The starting design is an antibody Fv, a heavy and a light variable domain, set against a KTSC domain-containing protein from Bacteroidota. All structures and binding outcomes here are computational predictions, not measurements.

Target sequence: MKRIIEYRKLFNVTREANLADLKKVYRNLVKEWHPDKFQDGDPKKEEAELKSQEIIEAYSFLVSISPETHALTKDEYTEVINTEMIEDFQYKGMALKITFQNGNVYEYFNVQPSVYNKMRSTPTLERFARRHILSSYTFRKVMNTKGDN

Starting design: VH: EVQLQESGPSLVKPSQTLSLTCSVTGDSVSKRASSWIRKFPGNKLEYMGYIRASGGIYYHPSLKSRISITRDTSKNQYYLQLNSVTTEDTATYYCARGFGDYWGQGTSVTVSS VL: DIVLTQSPATLSVTPGDSVSLSCRASQSIEDYLHWYQQKSHESPRLLIKYASKLESGIPSRFSGSGSGTDFTLSINSVETEDFGMYFCQQSFNRPWTFGGGTKLEIK

A model of the two together, with the target as the first chain:
């Protein structure tokens, strides 16, 4: 997915980076781009503010799709997908966003249009999702996206 | 507290259109799925259909040719329209939030000449 | 369509009794079964989702069990407020269907 690729490029990491690797890169990038390193009126201060926000967003995103994060949240995820009905779903840019009745939202990446079309038409929506989507894609729990860590 | 209230006619003639309104308070109609369920004489329940928060619609196959579920977010209401009614459509009609998490009071509709 | 058969049709009990209500599906519906209560002149109320998940605000004397085709709603020590109709509903396959109901009444 384009966003995954862009954020990994920003962090100069591969998909094999663990949470410790991501945290190290994050700390270095925040240090490099901290707006307080630039004087008021310097064009680079405004650039640093935008870059710092992008770094925070990228870190939050890359942490959220990490296999280590999924392992740490496995019990929570397992309970949701086994006990909550799908309230709604939306598809845009090969990303499938699923809202469950308890309010939890998950985003699944690189979902082909044919899979989405089957999801829309199936009479067994929850079984289809459970068998073919909920454990089959890179995903993240959608959190408050304001960028604070 | 979320509250749902059905309103509309209690008597409709065969071949006419049944139009019902569900008024929602305590929550936005657009946040959750909005459903219609009816209860026939003899306690038989039928899940008629719903509209999802994103606008996705489901209708019971036996009703698909004559049912419409719509909403108006500015009035915080959603609607059932059932065309070409017969005496077999006589029932108590309920609106519900989500797919049945919370139900309205119900409104009794008789289809009779 | 998936048929849900509830039994008994009527169950007469004294407050304090413990009871079980049955719902049987015409095919496996895994755990996609939900229980509702409807008291006289009231709206249906969701009690249990996914066979056994008790909804928030529902008294703990209610419990659900089963999977596949056979499901049970249990009420431990029935209270006077529990009398009314009980319906099961499946969400395994569309169209979603309800059972015919069990009337729980005072003996």

Numbering runs sequentially along each chain, without an antibody numbering scheme. The heavy chain lies along a target strand: heavy Arg32 forms a salt bridge with the target's Glu87, while heavy Ala33, Arg52 and Ser54 hydrogen-bond to Glu87 or Asp88. In the preceding target loop, Met85 rests against heavy Phe99 and light Tyr50 and Trp96, and Glu84 pairs with light Lys49 and Lys53. Light Glu30 and Asp31 meet a target helix bearing Arg127, Arg130 and Arg131.

Each round makes one substitution in the parent sequence, the best design so far, and is judged against it.

## Round 1: heavy Arg32→Val

Heavy Arg32, in CDR-H1, lies against the target's Glu87 and pairs with its charge. Should the binder carry Arg32→Val, its affinity is predicted to fall sharply. No reliable pose emerges, probably because valine has neither the reach nor the charge for that salt bridge. The parent keeps arginine.

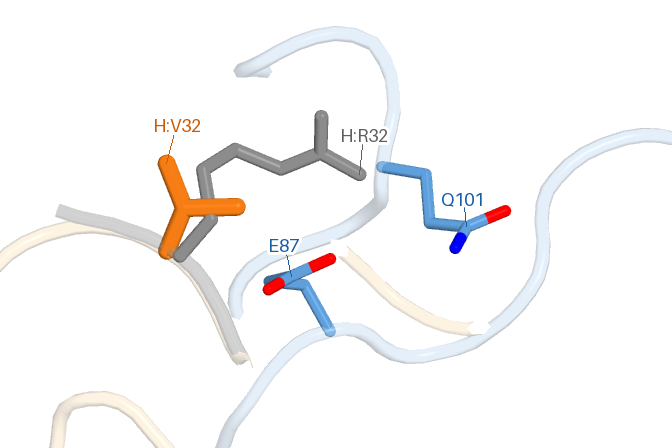
Heavy Arg32→Val, overlaid on the parent's pose near Glu87 and Gln101, with the old side chain gray, the new one orange and target residues blue. These views use one predicted model apiece and draw its polar contacts as dashes; the discussion ignores those that don't recur across predictions.

## Round 2: heavy Arg32→Lys

Lysine offers the target's Glu87 a different positive partner. If the binder takes on Arg32→Lys, its predicted engagement with the target is impaired, and arginine stays. The pose is uncertain, but charge alone appears insufficient: arginine's longer reach and broad guanidinium group may also matter.

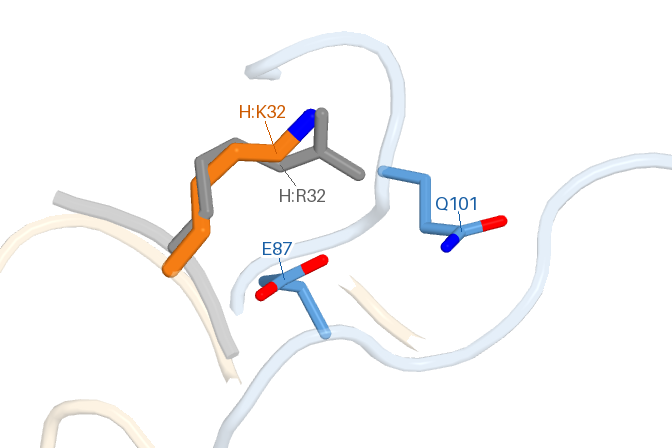
Heavy Arg32→Lys beside the target's Glu87 and Gln101.

## Round 3: heavy Gly98→Lys

Heavy Gly98, in CDR-H3, only grazes the target's Glu87 and Gln101. Gly98→Lys seems to diminish predicted affinity greatly and is dropped. The complex cannot be modelled with confidence. A nearby acid might invite lysine, but there may be too little room for so long a side chain.

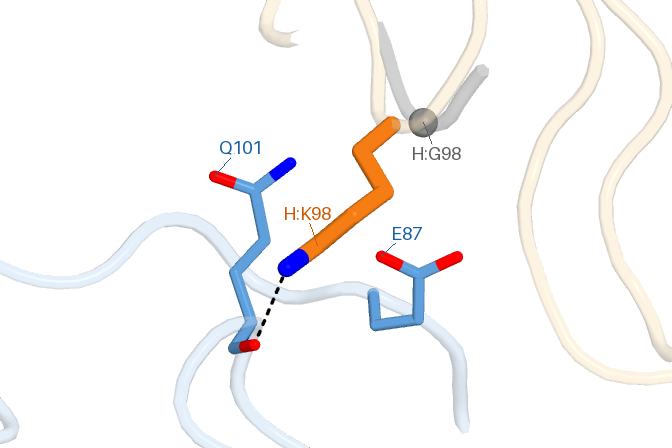
Heavy Gly98→Lys beside the target's Glu87 and Gln101.

## Round 4: heavy Arg32→Tyr

Here an aromatic ring replaces the arginine paired with the target's Glu87. Should the binder carry Arg32→Tyr, its computed affinity drops steeply, so the parent stands. No dependable pose results. Tyrosine can donate a hydrogen bond, but its rigid, neutral ring is presumably a poor stand-in for a flexible cation.

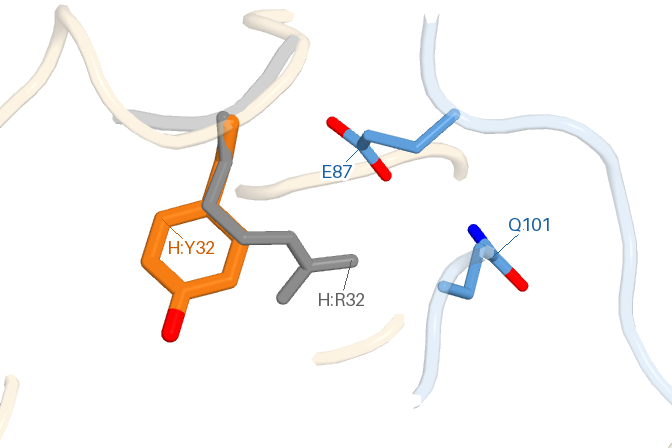
Heavy Arg32→Tyr, overlaid on the parent's pose near the target's Glu87 and Gln101.

## Round 5: heavy Lys31→Arg

Heavy Lys31, in CDR-H1, has no lasting contact with the target. If the binder takes on Lys31→Arg, its engagement is expected to weaken, and lysine is retained. The variant's placement is uncertain, and the contacts do not explain the loss.

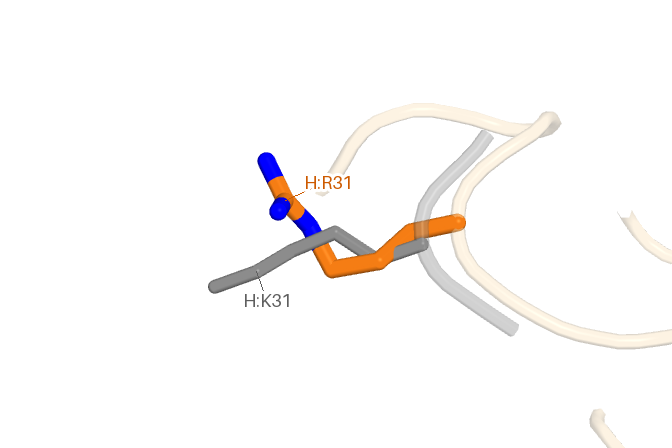
Heavy Lys31→Arg, with no target residue near enough to draw.

## Round 6: light Lys49→Thr

Light Lys49 is a framework residue, yet it forms a salt bridge with the target's Glu84. Lys49→Thr seems to cut modelled affinity severely and is set aside. No convincing pose is found; short, neutral threonine likely leaves Glu84 without one of its partners.

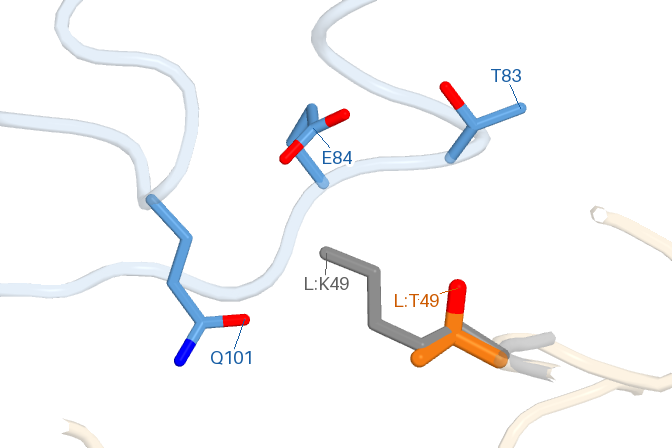
Light Lys49→Thr, overlaid on the parent's pose near the target's Thr83, Glu84 and Gln101.

## Round 7: light Tyr32→Trp

Light Tyr32, in CDR-L1, leans on the target's Glu126 and Arg130 and hydrogen-bonds to the latter. Should the binder carry Tyr32→Trp, its predicted affinity falls a long way, so tyrosine remains. The pose is unresolved. Tryptophan lacks the hydroxyl, and its larger ring may crowd the helix.

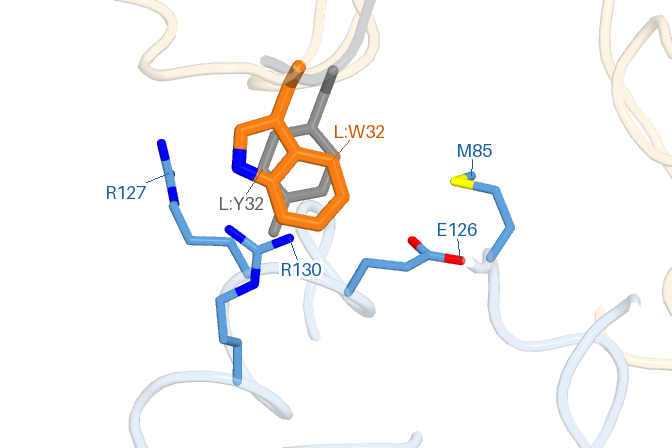
Light Tyr32→Trp among the target's Met85, Glu126, Arg127 and Arg130.

## Round 8: light Trp96→Ile

Light Trp96, in CDR-L3, presses against the target's Met85. If the binder takes on Trp96→Ile, its modelled engagement is badly impaired, and the parent is unchanged. There is no trustworthy pose. Isoleucine is also hydrophobic, but probably cannot replace the broad aromatic face that suits methionine.

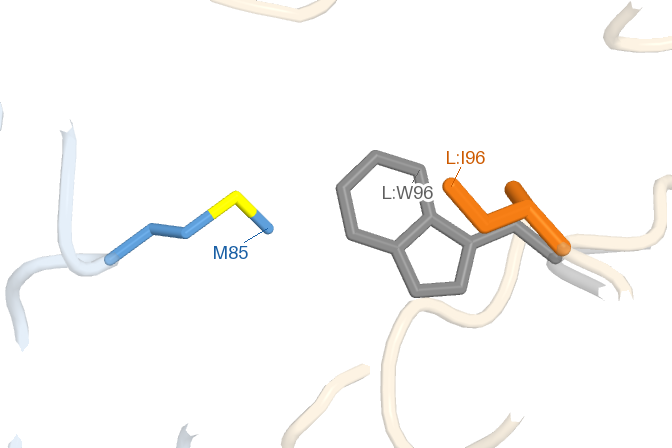
Light Trp96→Ile, overlaid on the parent's pose near the target's Met85.

## Round 9: light Lys49→Asp

This substitution reverses the charge of the lysine paired with the target's Glu84. Lys49→Asp seems to diminish computed affinity greatly and is discarded. Again the binder cannot be placed reliably. Aspartate may repel Glu84, though the similar result with threonine suggests that losing lysine is damaging enough.

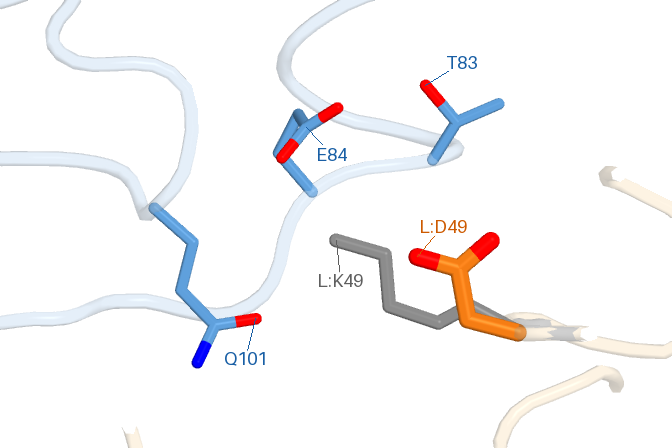
Light Lys49→Asp, overlaid on the parent's pose near the target's Thr83, Glu84 and Gln101.

## Round 10: heavy Gly56→Ile

Heavy Gly56, in CDR-H2, makes no consistent contact with the target. Should the binder carry Gly56→Ile, its affinity is predicted to rise, and this variant becomes the parent. Ile56 settles against the target's Phe89, while heavy Phe99 loses its contact with Glu87. The gain likely comes from covering an aromatic surface that glycine could not reach.

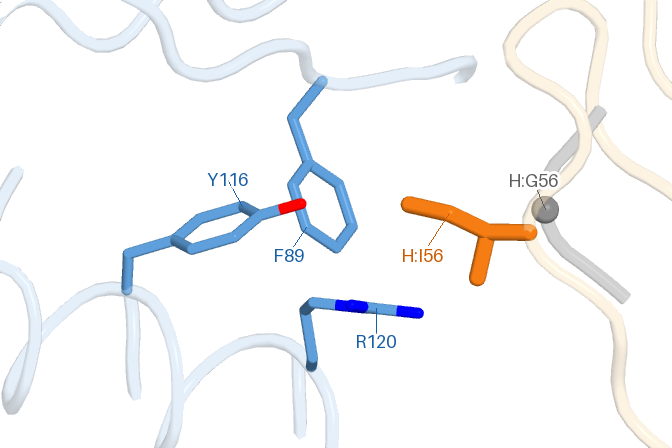
Heavy Gly56→Ile near the target's Phe89, Tyr116 and Arg120.

## Round 11: light Phe92→Trp

Light Phe92, in CDR-L3, lies against the target's Arg127. If the binder takes on Phe92→Trp, its engagement is expected to suffer heavily, so phenylalanine stays. No clear pose is obtained. Either ring can stack with arginine, which suggests that tryptophan's bulk or shape is the difficulty.

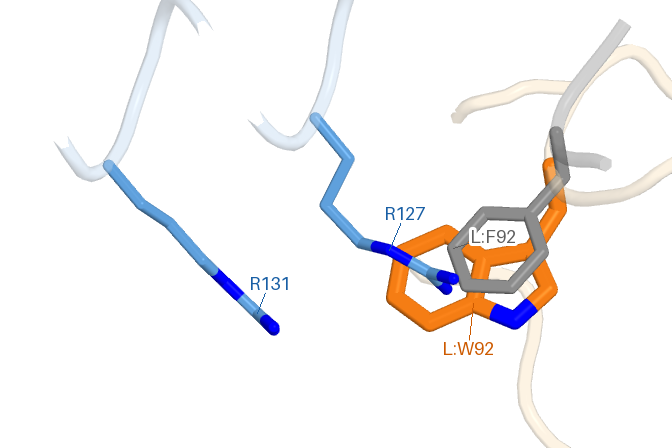
Light Phe92→Trp beside the target's Arg127 and Arg131.

## Round 12: heavy Ile56→Leu

Heavy Ile56 touches the target's Phe89. Ile56→Leu seems to leave predicted affinity essentially intact, and the parent keeps isoleucine. Leucine reaches the same ring, so hydrophobic bulk probably matters more here than where the side chain branches.

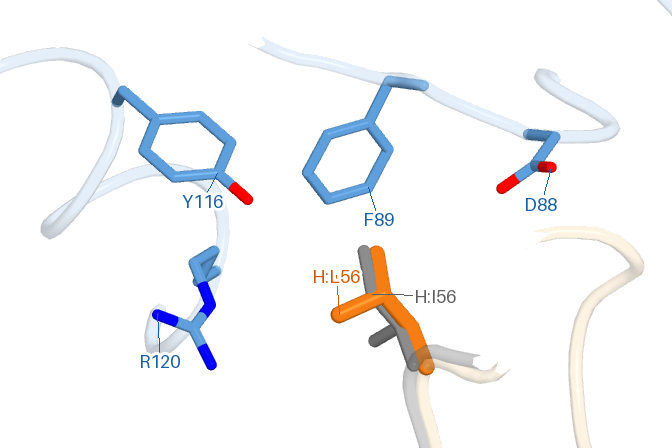
Heavy Ile56→Leu near the target's Asp88, Phe89, Tyr116 and Arg120.

## Round 13: heavy Ala53→Pro

Heavy Ala53, in CDR-H2, just brushes the target's Asp88. Should the binder carry Ala53→Pro, its computed affinity rises, and proline joins the parent. Pro53 fits against Glu87 and Asp88, heavy Phe99 regains Glu87, and light Lys49 adds a hydrogen bond to the target's Gln101. The compact ring may both fill space and steady the loop.

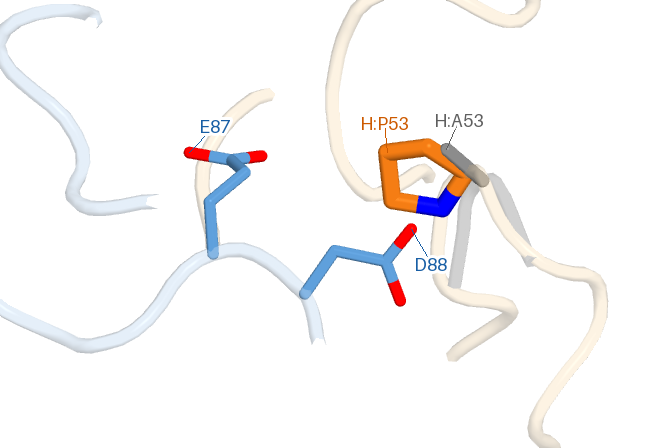
Heavy Ala53→Pro beside the target's Glu87 and Asp88.

## Round 14: heavy Pro53→Tyr

Heavy Pro53 sits against the target's Glu87 and Asp88. If the binder takes on Pro53→Tyr, its predicted engagement is greatly impaired, and proline is kept.

Tyrosine holds those contacts and hydrogen-bonds to the target's Asp88 and Thr99. Other contacts appear, including a salt bridge from light Lys53 to Glu79. However, heavy Arg52 leaves Phe89, heavy Gly98 loses a backbone hydrogen bond to Gln101, and light Glu30 parts from Arg127. The large ring plausibly shifts the whole binder, so new local bonds need not mean a better fit.

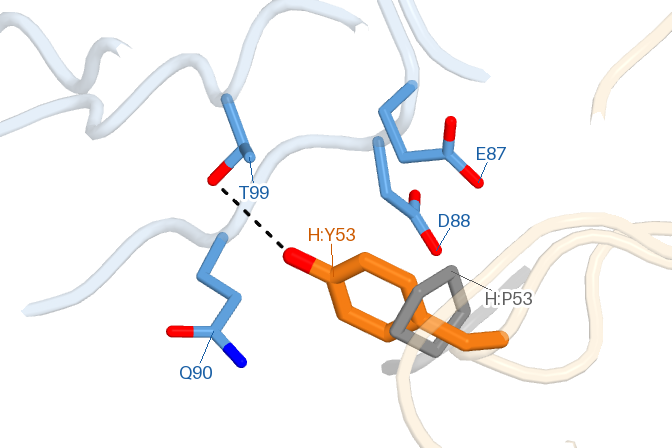
Heavy Pro53→Tyr among the target's Glu87, Asp88, Gln90 and Thr99.

## Round 15: heavy Arg32→Ile

In the current parent, heavy Arg32 still forms its salt bridge with the target's Glu87. Arg32→Ile seems to diminish modelled affinity and is not adopted. Isoleucine scarcely reaches Glu87, heavy Arg52 loses its packing with Asp88 and Phe89, and heavy Gly98 releases Gln101. Heavy Phe99 and Asp101 pick up the target's Gln101, and light Tyr50 meets Arg130, but these apparently cannot make up for the arginine.

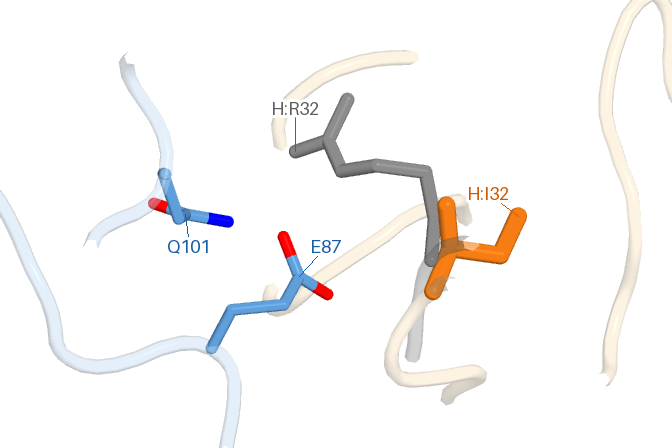
Heavy Arg32→Ile beside the target's Glu87 and Gln101.

## Round 16: heavy Gly98→Ser

Heavy Gly98 now hydrogen-bonds through its backbone to the target's Gln101. Should the binder carry Gly98→Ser, its affinity is expected to rise, and serine is carried forward. The backbone bond survives, and the hydroxyl bonds to Glu87 and Gln101. Heavy Arg32 also reaches the backbone of Gln101, while heavy Pro53 loses touch with Glu87. Serine seems small enough to use polar partners in a space that lysine likely overfills.

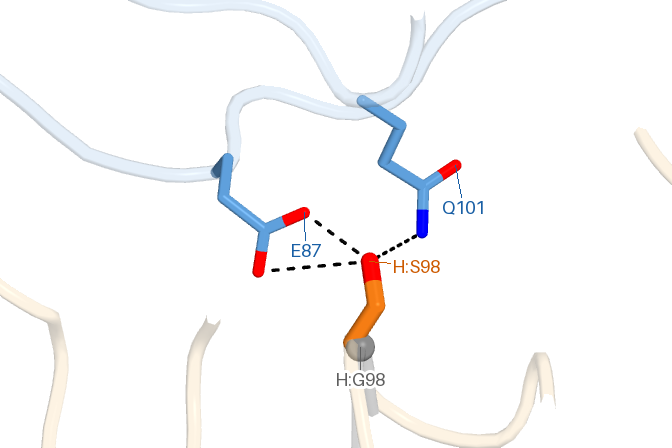
Heavy Gly98→Ser beside the target's Glu87 and Gln101.

## The final design

The best design overall carries heavy Ala53→Pro, Gly56→Ile and Gly98→Ser, with the light chain unchanged. It is predicted to bind far better than the start, with a confidently modelled interface.

Final design: VH: EVQLQESGPSLVKPSQTLSLTCSVTGDSVSKRASSWIRKFPGNKLEYMGYIRPSGIIYYHPSLKSRISITRDTSKNQYYLQLNSVTTEDTATYYCARSFGDYWGQGTSVTVSS VL: DIVLTQSPATLSVTPGDSVSLSCRASQSIEDYLHWYQQKSHESPRLLIKYASKLESGIPSRFSGSGSGTDFTLSINSVETEDFGMYFCQQSFNRPWTFGGGTKLEIK

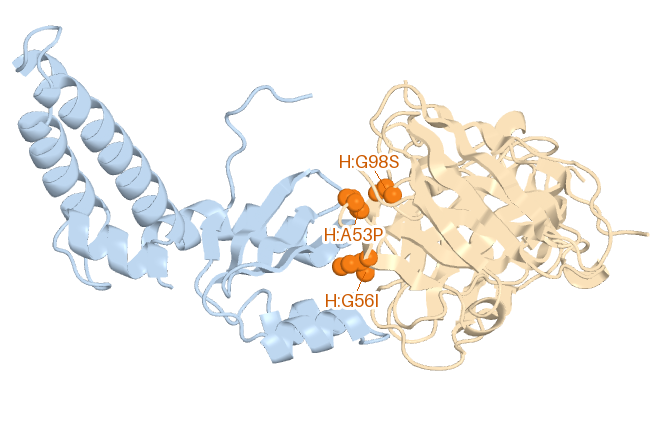
The whole final complex, with the target pale blue, the binder pale orange and side chains that differ from the start as orange spheres.

## What this target wants

Around the target's Glu87 and Gln101, the predictions favor arginine at heavy 32 and a small hydrogen-bonding serine at heavy 98. Along Asp88 and Phe89, they favor compact proline at heavy 53 and isoleucine or leucine at heavy 56. Heavy Arg52 and Ser54 also hold this strand, though neither was varied.

On the light chain, they favor lysine at 49 for the target's Glu84, tryptophan at 96 for Met85, and Tyr32 and Phe92 against the arginine-rich helix. The acidic light Glu30 and Asp31 complement that helix but remain untested.

The predictions argue against replacing heavy Arg32, even with lysine, removing the positive charge at light 49, or shrinking light Trp96. They also disfavor tyrosine at heavy 53, lysine at heavy 98, tryptophan at light 32 or 92 and, for unclear reasons, arginine at heavy 31. Overall, they favor preserving established contacts and adding modest side chains where glycine or alanine leaves target surface unused.